# Design review of a minibinder against a nucleoside deaminase

The starting design was a 63-residue minibinder for a nucleoside deaminase from Pseudomonadota. Its chain ran from a first strand near the N-terminus, through a helix, into a second strand and the loop beyond it. How it sat on the target was uncertain, because the modelling could not place it reliably. All structures and binding outcomes described here were computed, and none was measured.

Target sequence: MPGEPAHDLAWLRQAIQWAATARARGNRPFGAVIVSAEGLLLAEAYCNTSESGDCTGHAEINALRQLRTPAQLECLAQATLYASAEPCMMCAGAILCSGIRRVVYGVSNDRLRQLCGQRIDAFRSNMAAVELLALAPQPIACVGPLLADEALEPHAGYWGH

Starting binder sequence: QLIIQTVEVPRSSSEAELRRVAAEVMEKLRRIARKYGMSVPLEVTLIDEDAVELRVDREVVRN

The predicted pose of the binder on its target:
């Protein structure tokens, strides 16, 4: 059932797989999925900034942009967004604007900075996702880090020389 | 409004470690509430590697 611990782990692993896909295609290794209250996959995406030339083409943004019909948008308040890594400030703001009220993420930005160093700092702010999401007029549950070691695997060797 | 953070800790964590981690996360949430002048409930949940709940701390802050 949606929201159960095992359900979260499975969907988060799917987002992590999309992060690996992003890397295999030459992009920053980030993935995201959006799942309805009924457990139906609504959207899935990977970061395509290098591939597309769209500097805003983060996995979370790419997933959210697929949801356009009134029926899809009406279910977002009960949906969960799964991100392979802690959403950056841009993506956390987009999640806030979307009406999604639950976010689950894998590896934290702090953990990525510790392991990936100088290269990742150019692309991600220091603001914690929970801090920006706390500003939402309706509560947004923030779950993470979760599966941090698995979520970090697609990043191995990516941010170095 | 409500600020909720759930984080993973090793299943093998001692009670002392669980208290330490929960206190650190709670202080982060207090700082956020104070920074933005929020008077809200705060909730910290610690889960293990299988997402099993190990601890829940709650408080209400006034700023």

Each step made one swap in the template, meaning the best design up to that point. A swap was carried forward only if it improved the predicted binding.

## The binder's helix, loops and first strand

Step 1 compared I32V, in the binder's helix, with the template, and its predicted binding was worse. Valine kept the branching of isoleucine but was one carbon smaller. Neither design had a dependable placement, so the decline could not be traced to a contact.

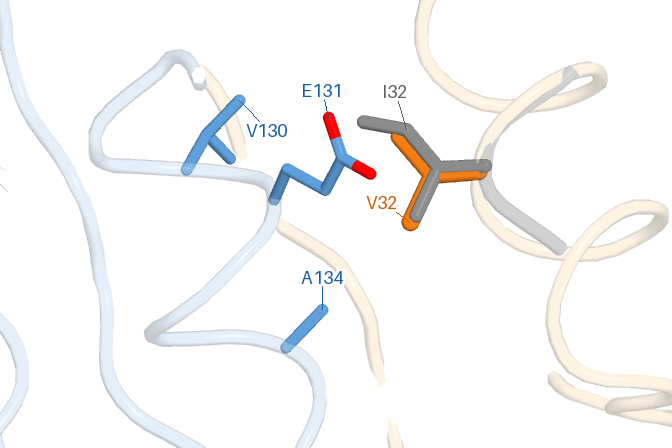
The I32V swap with target V130, E131 and A134, showing the old side chain in gray, the new one in orange and the target's residues in blue. Only one of the repeated predictions is pictured each time, with dashes for its possible hydrogen bonds; the description keeps to bonds found in a majority of the models.

With D50Y, the binder loop swap of step 2, engagement with the target was predicted to be impaired. A small acidic side chain became a large aromatic one, but the binder's position was unresolved with either, and the cause remained open.

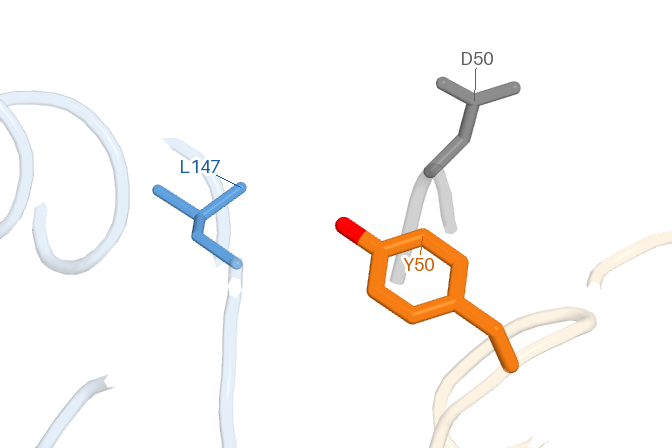
The D50Y swap with target L147, the old binder laid onto the new pose.

The Q1V variant of step 3 was expected to bind less tightly than the template. A hydrophobic side chain replaced the polar amide at the binder's N-terminus. The complex stayed uncertain and offered no contacts to explain the result.

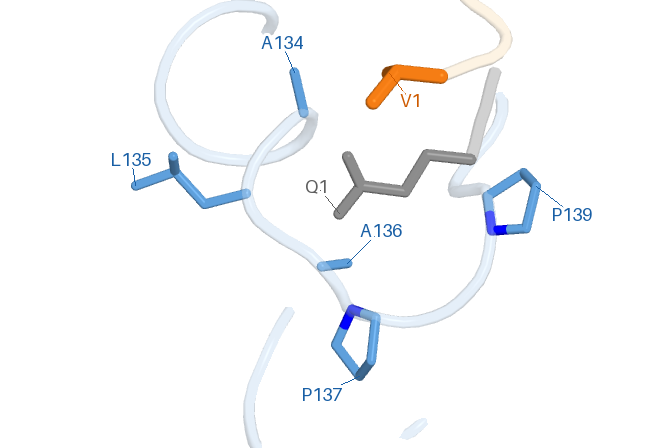
The Q1V swap with target A134, L135, A136, P137 and P139.

Step 4 set Q5M, in the binder's first strand, against the template, and its modelled binding was judged worse. Methionine is about as long as glutamine but lacks its amide. Lost hydrogen bonding was a possible cause, although neither model was firm enough to show it.

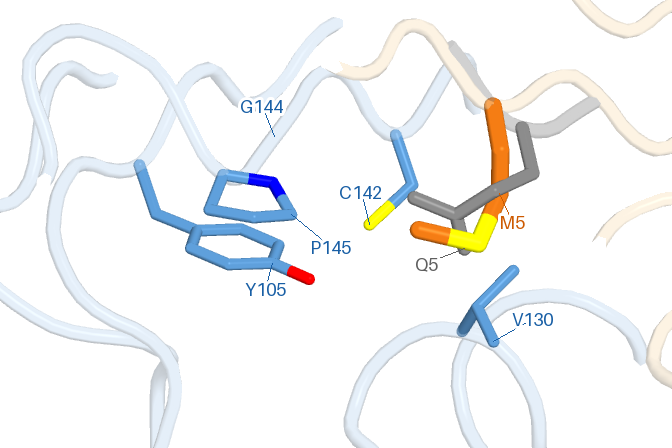
The Q5M swap with target Y105, V130, C142, G144 and P145.

When the binder's helix took on Y36W in step 5, its predicted engagement was roughly preserved. One large aromatic side chain replaced another, and the binder still had no settled position. The template kept its tyrosine.

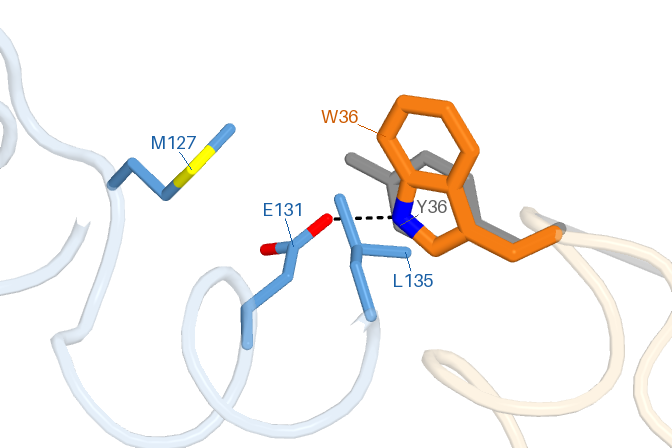
The Y36W swap with target M127, E131 and L135.

In step 6, the L29F variant was expected to hold the target less tightly than the template. A rigid phenyl ring may have been harder to accommodate on the binder's helix than leucine, but there were no trustworthy contacts against which to check that idea.

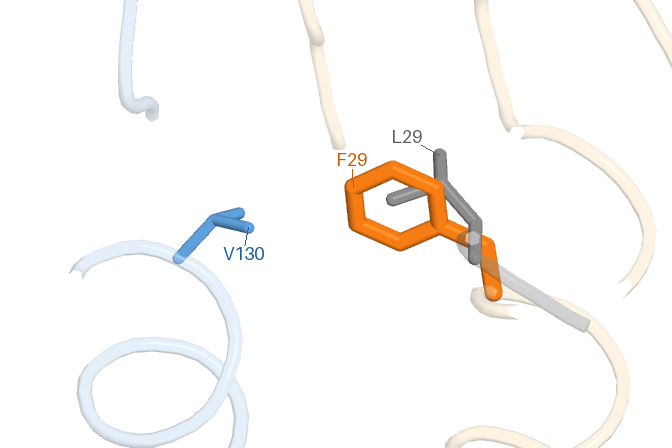
The L29F swap with target V130.

Step 7 assessed I32Q, and its computed binding came out worse than the template's. This put a polar amide at a hydrophobic position on the binder's helix. The docking remained ambiguous, so no particular interaction could be blamed.

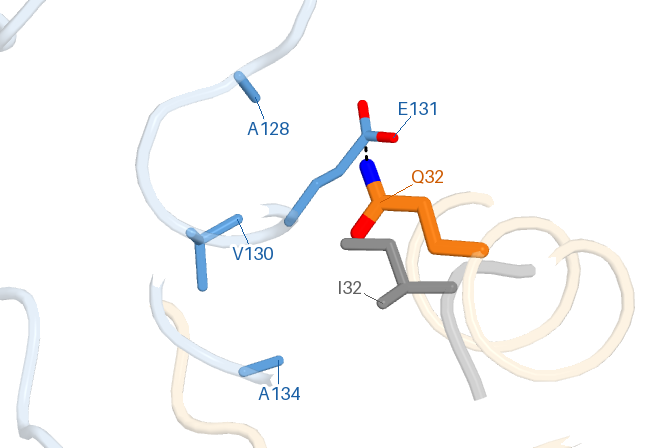
The I32Q swap with target A128, V130, E131 and A134.

With I32L in step 8, the binder's engagement was predicted to suffer. Leucine matched isoleucine in size and hydrophobicity and differed in where it branched. Since valine, glutamine and leucine had all fallen short, the shape of isoleucine may have mattered, though none of these models had a secure placement.

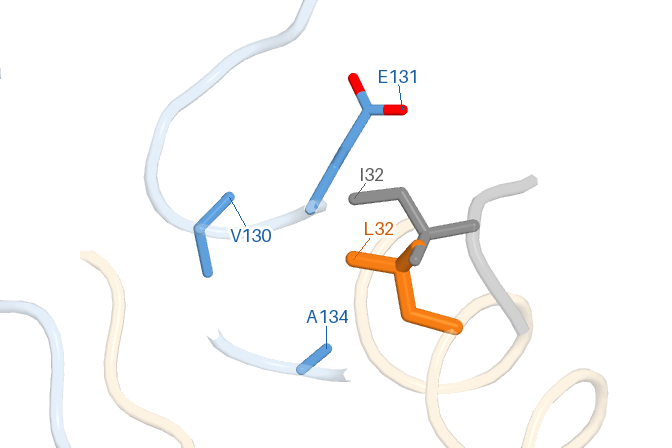
The I32L swap with target V130, E131 and A134.

The E49D variant of step 9 was expected to bind about as well as the template. The swap shortened a side chain in the binder's loop while keeping its negative charge, and the complex remained poorly defined. The starting design was still the template.

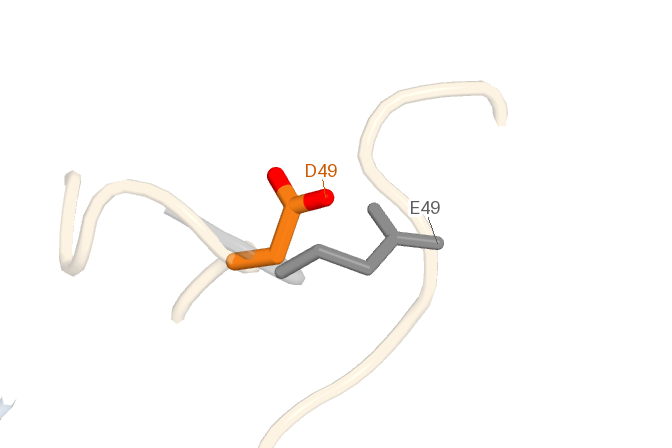
The E49D swap, with no target residue close enough to be drawn.

## The target's strand edge and neighboring helix

Step 10 weighed I4N, in the binder's first strand, against the template, and its predicted binding was far better. With isoleucine the binder had lacked a reliable position. With asparagine it had one, and binder N4 hydrogen-bonded to the backbone of target I140 and C142.

An exposed strand edge presents backbone groups that need polar partners. An asparagine amide can both donate and accept hydrogen bonds, whereas an isoleucine side chain can do neither, so N4 plausibly fixed the alignment of the binder's strand along the target's. I4N was carried forward.

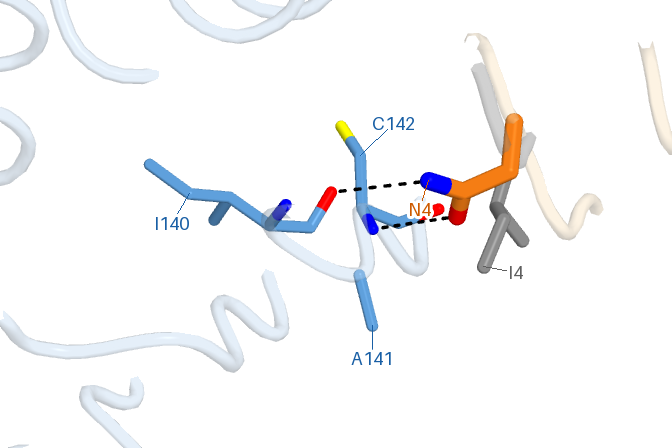
The I4N swap with target I140, A141 and C142.

Once the binder took on L29V in step 11, its modelled engagement was severely impaired. Binder L29 had only grazed target V130, yet with valine the complex could no longer be placed with confidence. So slight a contact did not explain the loss. Leucine may instead have supported the packing of the binder's own helix, which would fit the poorer predictions for both the smaller valine and the larger phenylalanine.

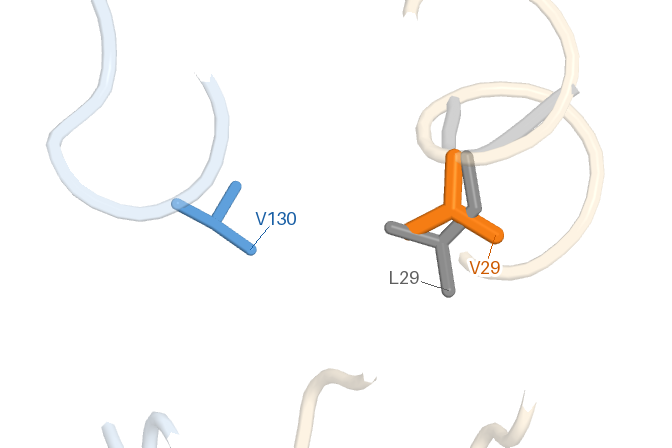
The L29V swap with target V130.

The T6F variant of step 12 was expected to bind far less tightly than the template. Binder T6, in the first strand, had made backbone-to-backbone hydrogen bonds with target C142 and G144 and rested against target V143. Phenylalanine kept those interactions and also reached target A141, but the binder shifted.

Binder Q1 gained packing against target A134 and L135, and binder I3 moved from target A134 to V130. Binder L2 lost its contact with target P139, and binder N4 lost its hydrogen bond to the backbone of target I140. The ring apparently fitted only by displacing the strand, and the added packing did not seem to repay that cost.

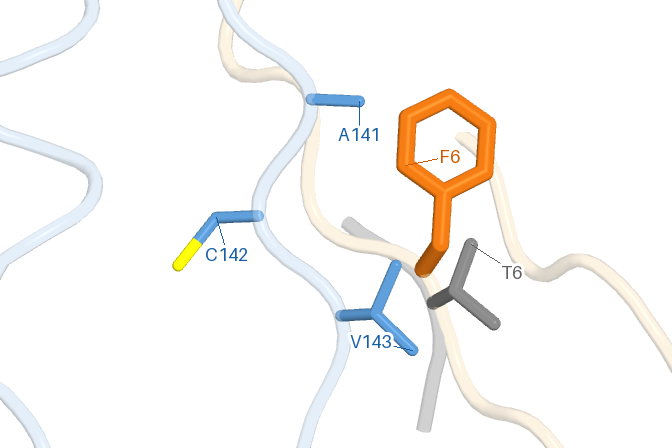
The T6F swap with target A141, C142 and V143.

Step 13 compared Y36V with the template, and its computed binding was judged far worse. From the binder's helix, Y36 had hydrogen-bonded to target E131 and lain against target E131 and L135. With valine, the binder lost its defined position. Valine probably lacked the reach and surface to cover this patch. The neutral result for tryptophan fitted that reading, although it came from a design whose placement was already uncertain.

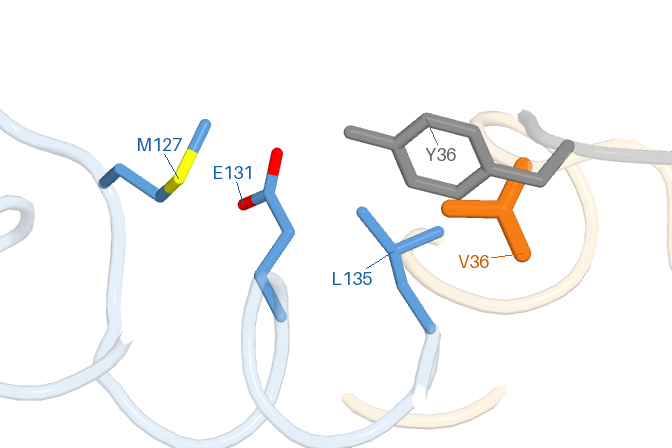
The Y36V swap with target M127, E131 and L135.

## The binder's loop beside the target's N-terminal helix

With E49F in step 14, engagement was predicted to be greatly impaired. Binder E49 had made only glancing contact with target L9, and phenylalanine did the same, so the contacts did not account for the drop. Given that aspartate had been tolerated earlier, this loop position may have preferred an acidic or polar side chain to a hydrophobic ring.

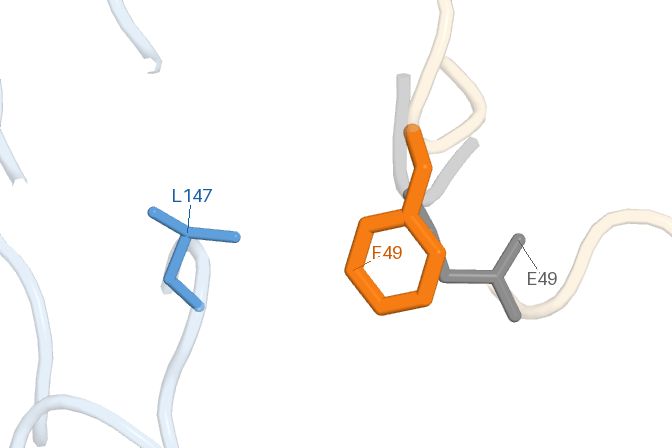
The E49F swap with target L147.

The D50R variant of step 15 was expected to bind more tightly than the template. Binder D50 had brushed target P5 and L9, while arginine brushed only L9, so no new contact explained the gain. A positive charge may have eased repulsion within the binder's acidic run of D48, E49 and D50. Simply removing the acid had not helped when tyrosine was tried in the starting design. D50R joined I4N in the template.

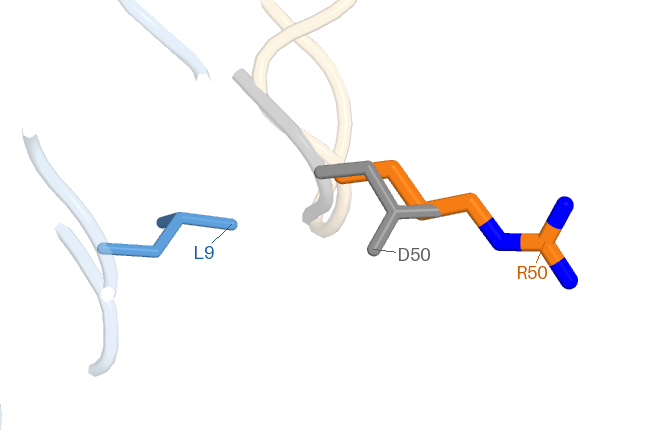
The D50R swap with target L9.

Step 16 set V52E against that template, and its predicted binding was better. Neither valine nor glutamate at this binder loop position kept up any contact with the target, leaving the gain without a direct explanation. Glutamate might have suited a solvent-facing site or complemented the nearby binder R50. The template became I4N/D50R/V52E.

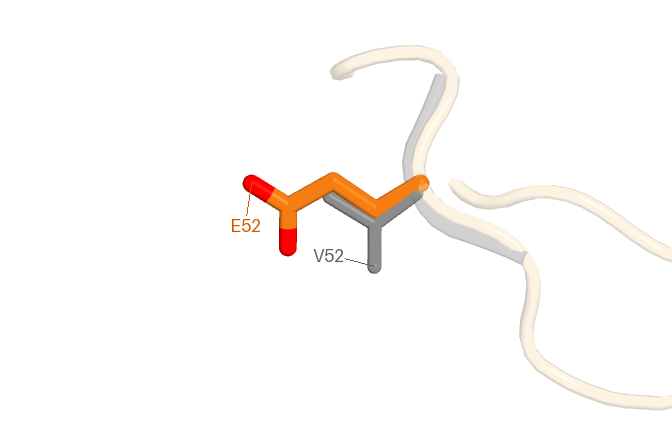
The V52E swap, with no target residue near enough to be shown.

## The helix face and the paired strands

When the binder's helix took on K28E in step 17, its modelled engagement was essentially preserved. Binder K28 had lightly touched target A128 and V130, whereas glutamate brought a negative charge close to target E131. Like charges repel, but any penalty was apparently small, perhaps because water screened it. The swap was not carried forward.

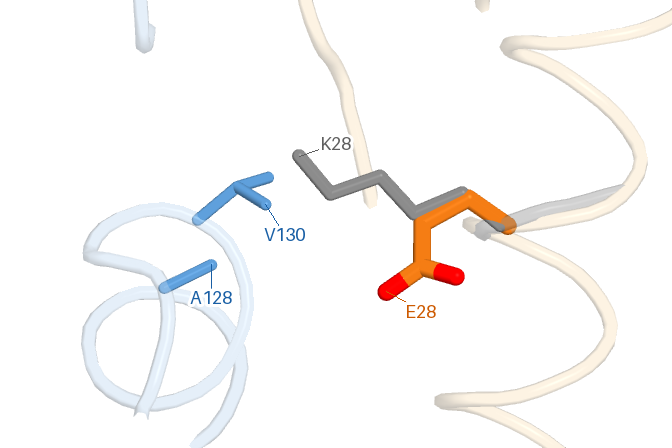
The K28E swap with target A128 and V130.

The T6Y variant of step 18 was expected to bind far less tightly than the template. Binder T6 had paired with the backbone of target C142 and G144 and sat against target V143, while the tyrosine variant could not be placed reliably. Taken with T6F, this suggested that the strand pairing left too little room for a large aromatic ring.

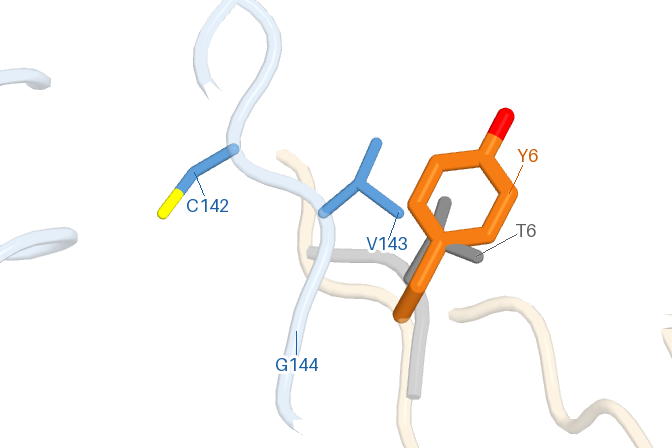
The T6Y swap with target C142, V143 and G144.

## The assembled interface

The best design overall was I4N/D50R/V52E. Its predicted binding was far better than that of the starting design, and its interface was modelled with confidence.

Final binder sequence: QLINQTVEVPRSSSEAELRRVAAEVMEKLRRIARKYGMSVPLEVTLIDERAEELRVDREVVRN

The binder's first strand and the residue just before it ran along the target from P139 to L147. Binder L2 lay against target P139 and binder I3 against target A134, while binder N4 hydrogen-bonded to the backbone of target I140 and C142. Binder Q5 hydrogen-bonded to target Y105 and the backbone of target G144, and also packed against target V130.

Further along, binder T6 paired backbone to backbone with target C142 and G144 and contacted target V143. Binder V7 rested on target P145. Binder E8 paired with the backbone of that proline, leaned on target L146 and hydrogen-bonded to the backbone of target L147.

On the binder's helix, I32 covered target V130 and E131. Binder K35 formed a salt bridge with target E131, and binder Y36 hydrogen-bonded to the same glutamate while packing against it and target L135. Binder I47, in the second strand, met target L146, and binder A51 sat against target P5 and L9.

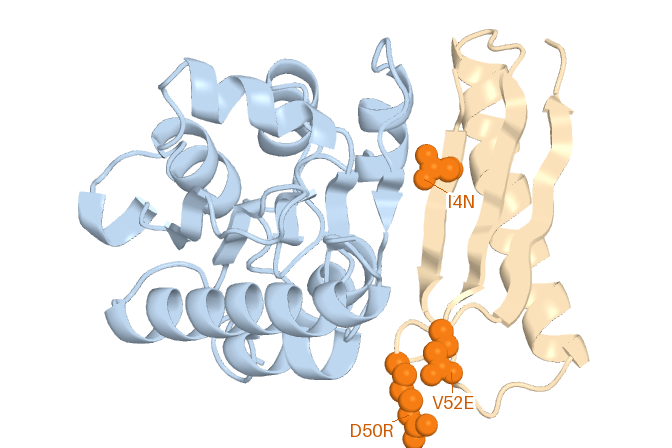
The whole final complex, with the target in pale blue, the binder in pale orange and the side chains changed by I4N/D50R/V52E as orange spheres.

## What the target wanted from a binder

The predictions favored a binder strand paired with the target's backbone from I140 to L147. The clearest preference was for asparagine over isoleucine at binder position 4, where an amide could bond to that backbone. Compact threonine was favored over aromatic rings at binder position 6, and glutamine over methionine at position 5, though the latter comparison involved uncertain placements.

Against target V130, E131 and L135, the predictions favored a binder helix that combined hydrophobic packing with polar partners for the glutamate. That meant isoleucine at binder position 32, a large aromatic side chain such as tyrosine at 36, and leucine in support at 29. Binder K35 supplied a salt bridge but was never varied. In the binder's loop, the favored side chains were charged: an acid at 49, arginine at 50 and glutamate at 52, none of them explained by direct contacts.

The changes to avoid, on these predictions, were aromatic rings at binder positions 6, 29, 49 and 50, valine at positions 1, 29 and 36, and valine, leucine or glutamine in place of binder I32.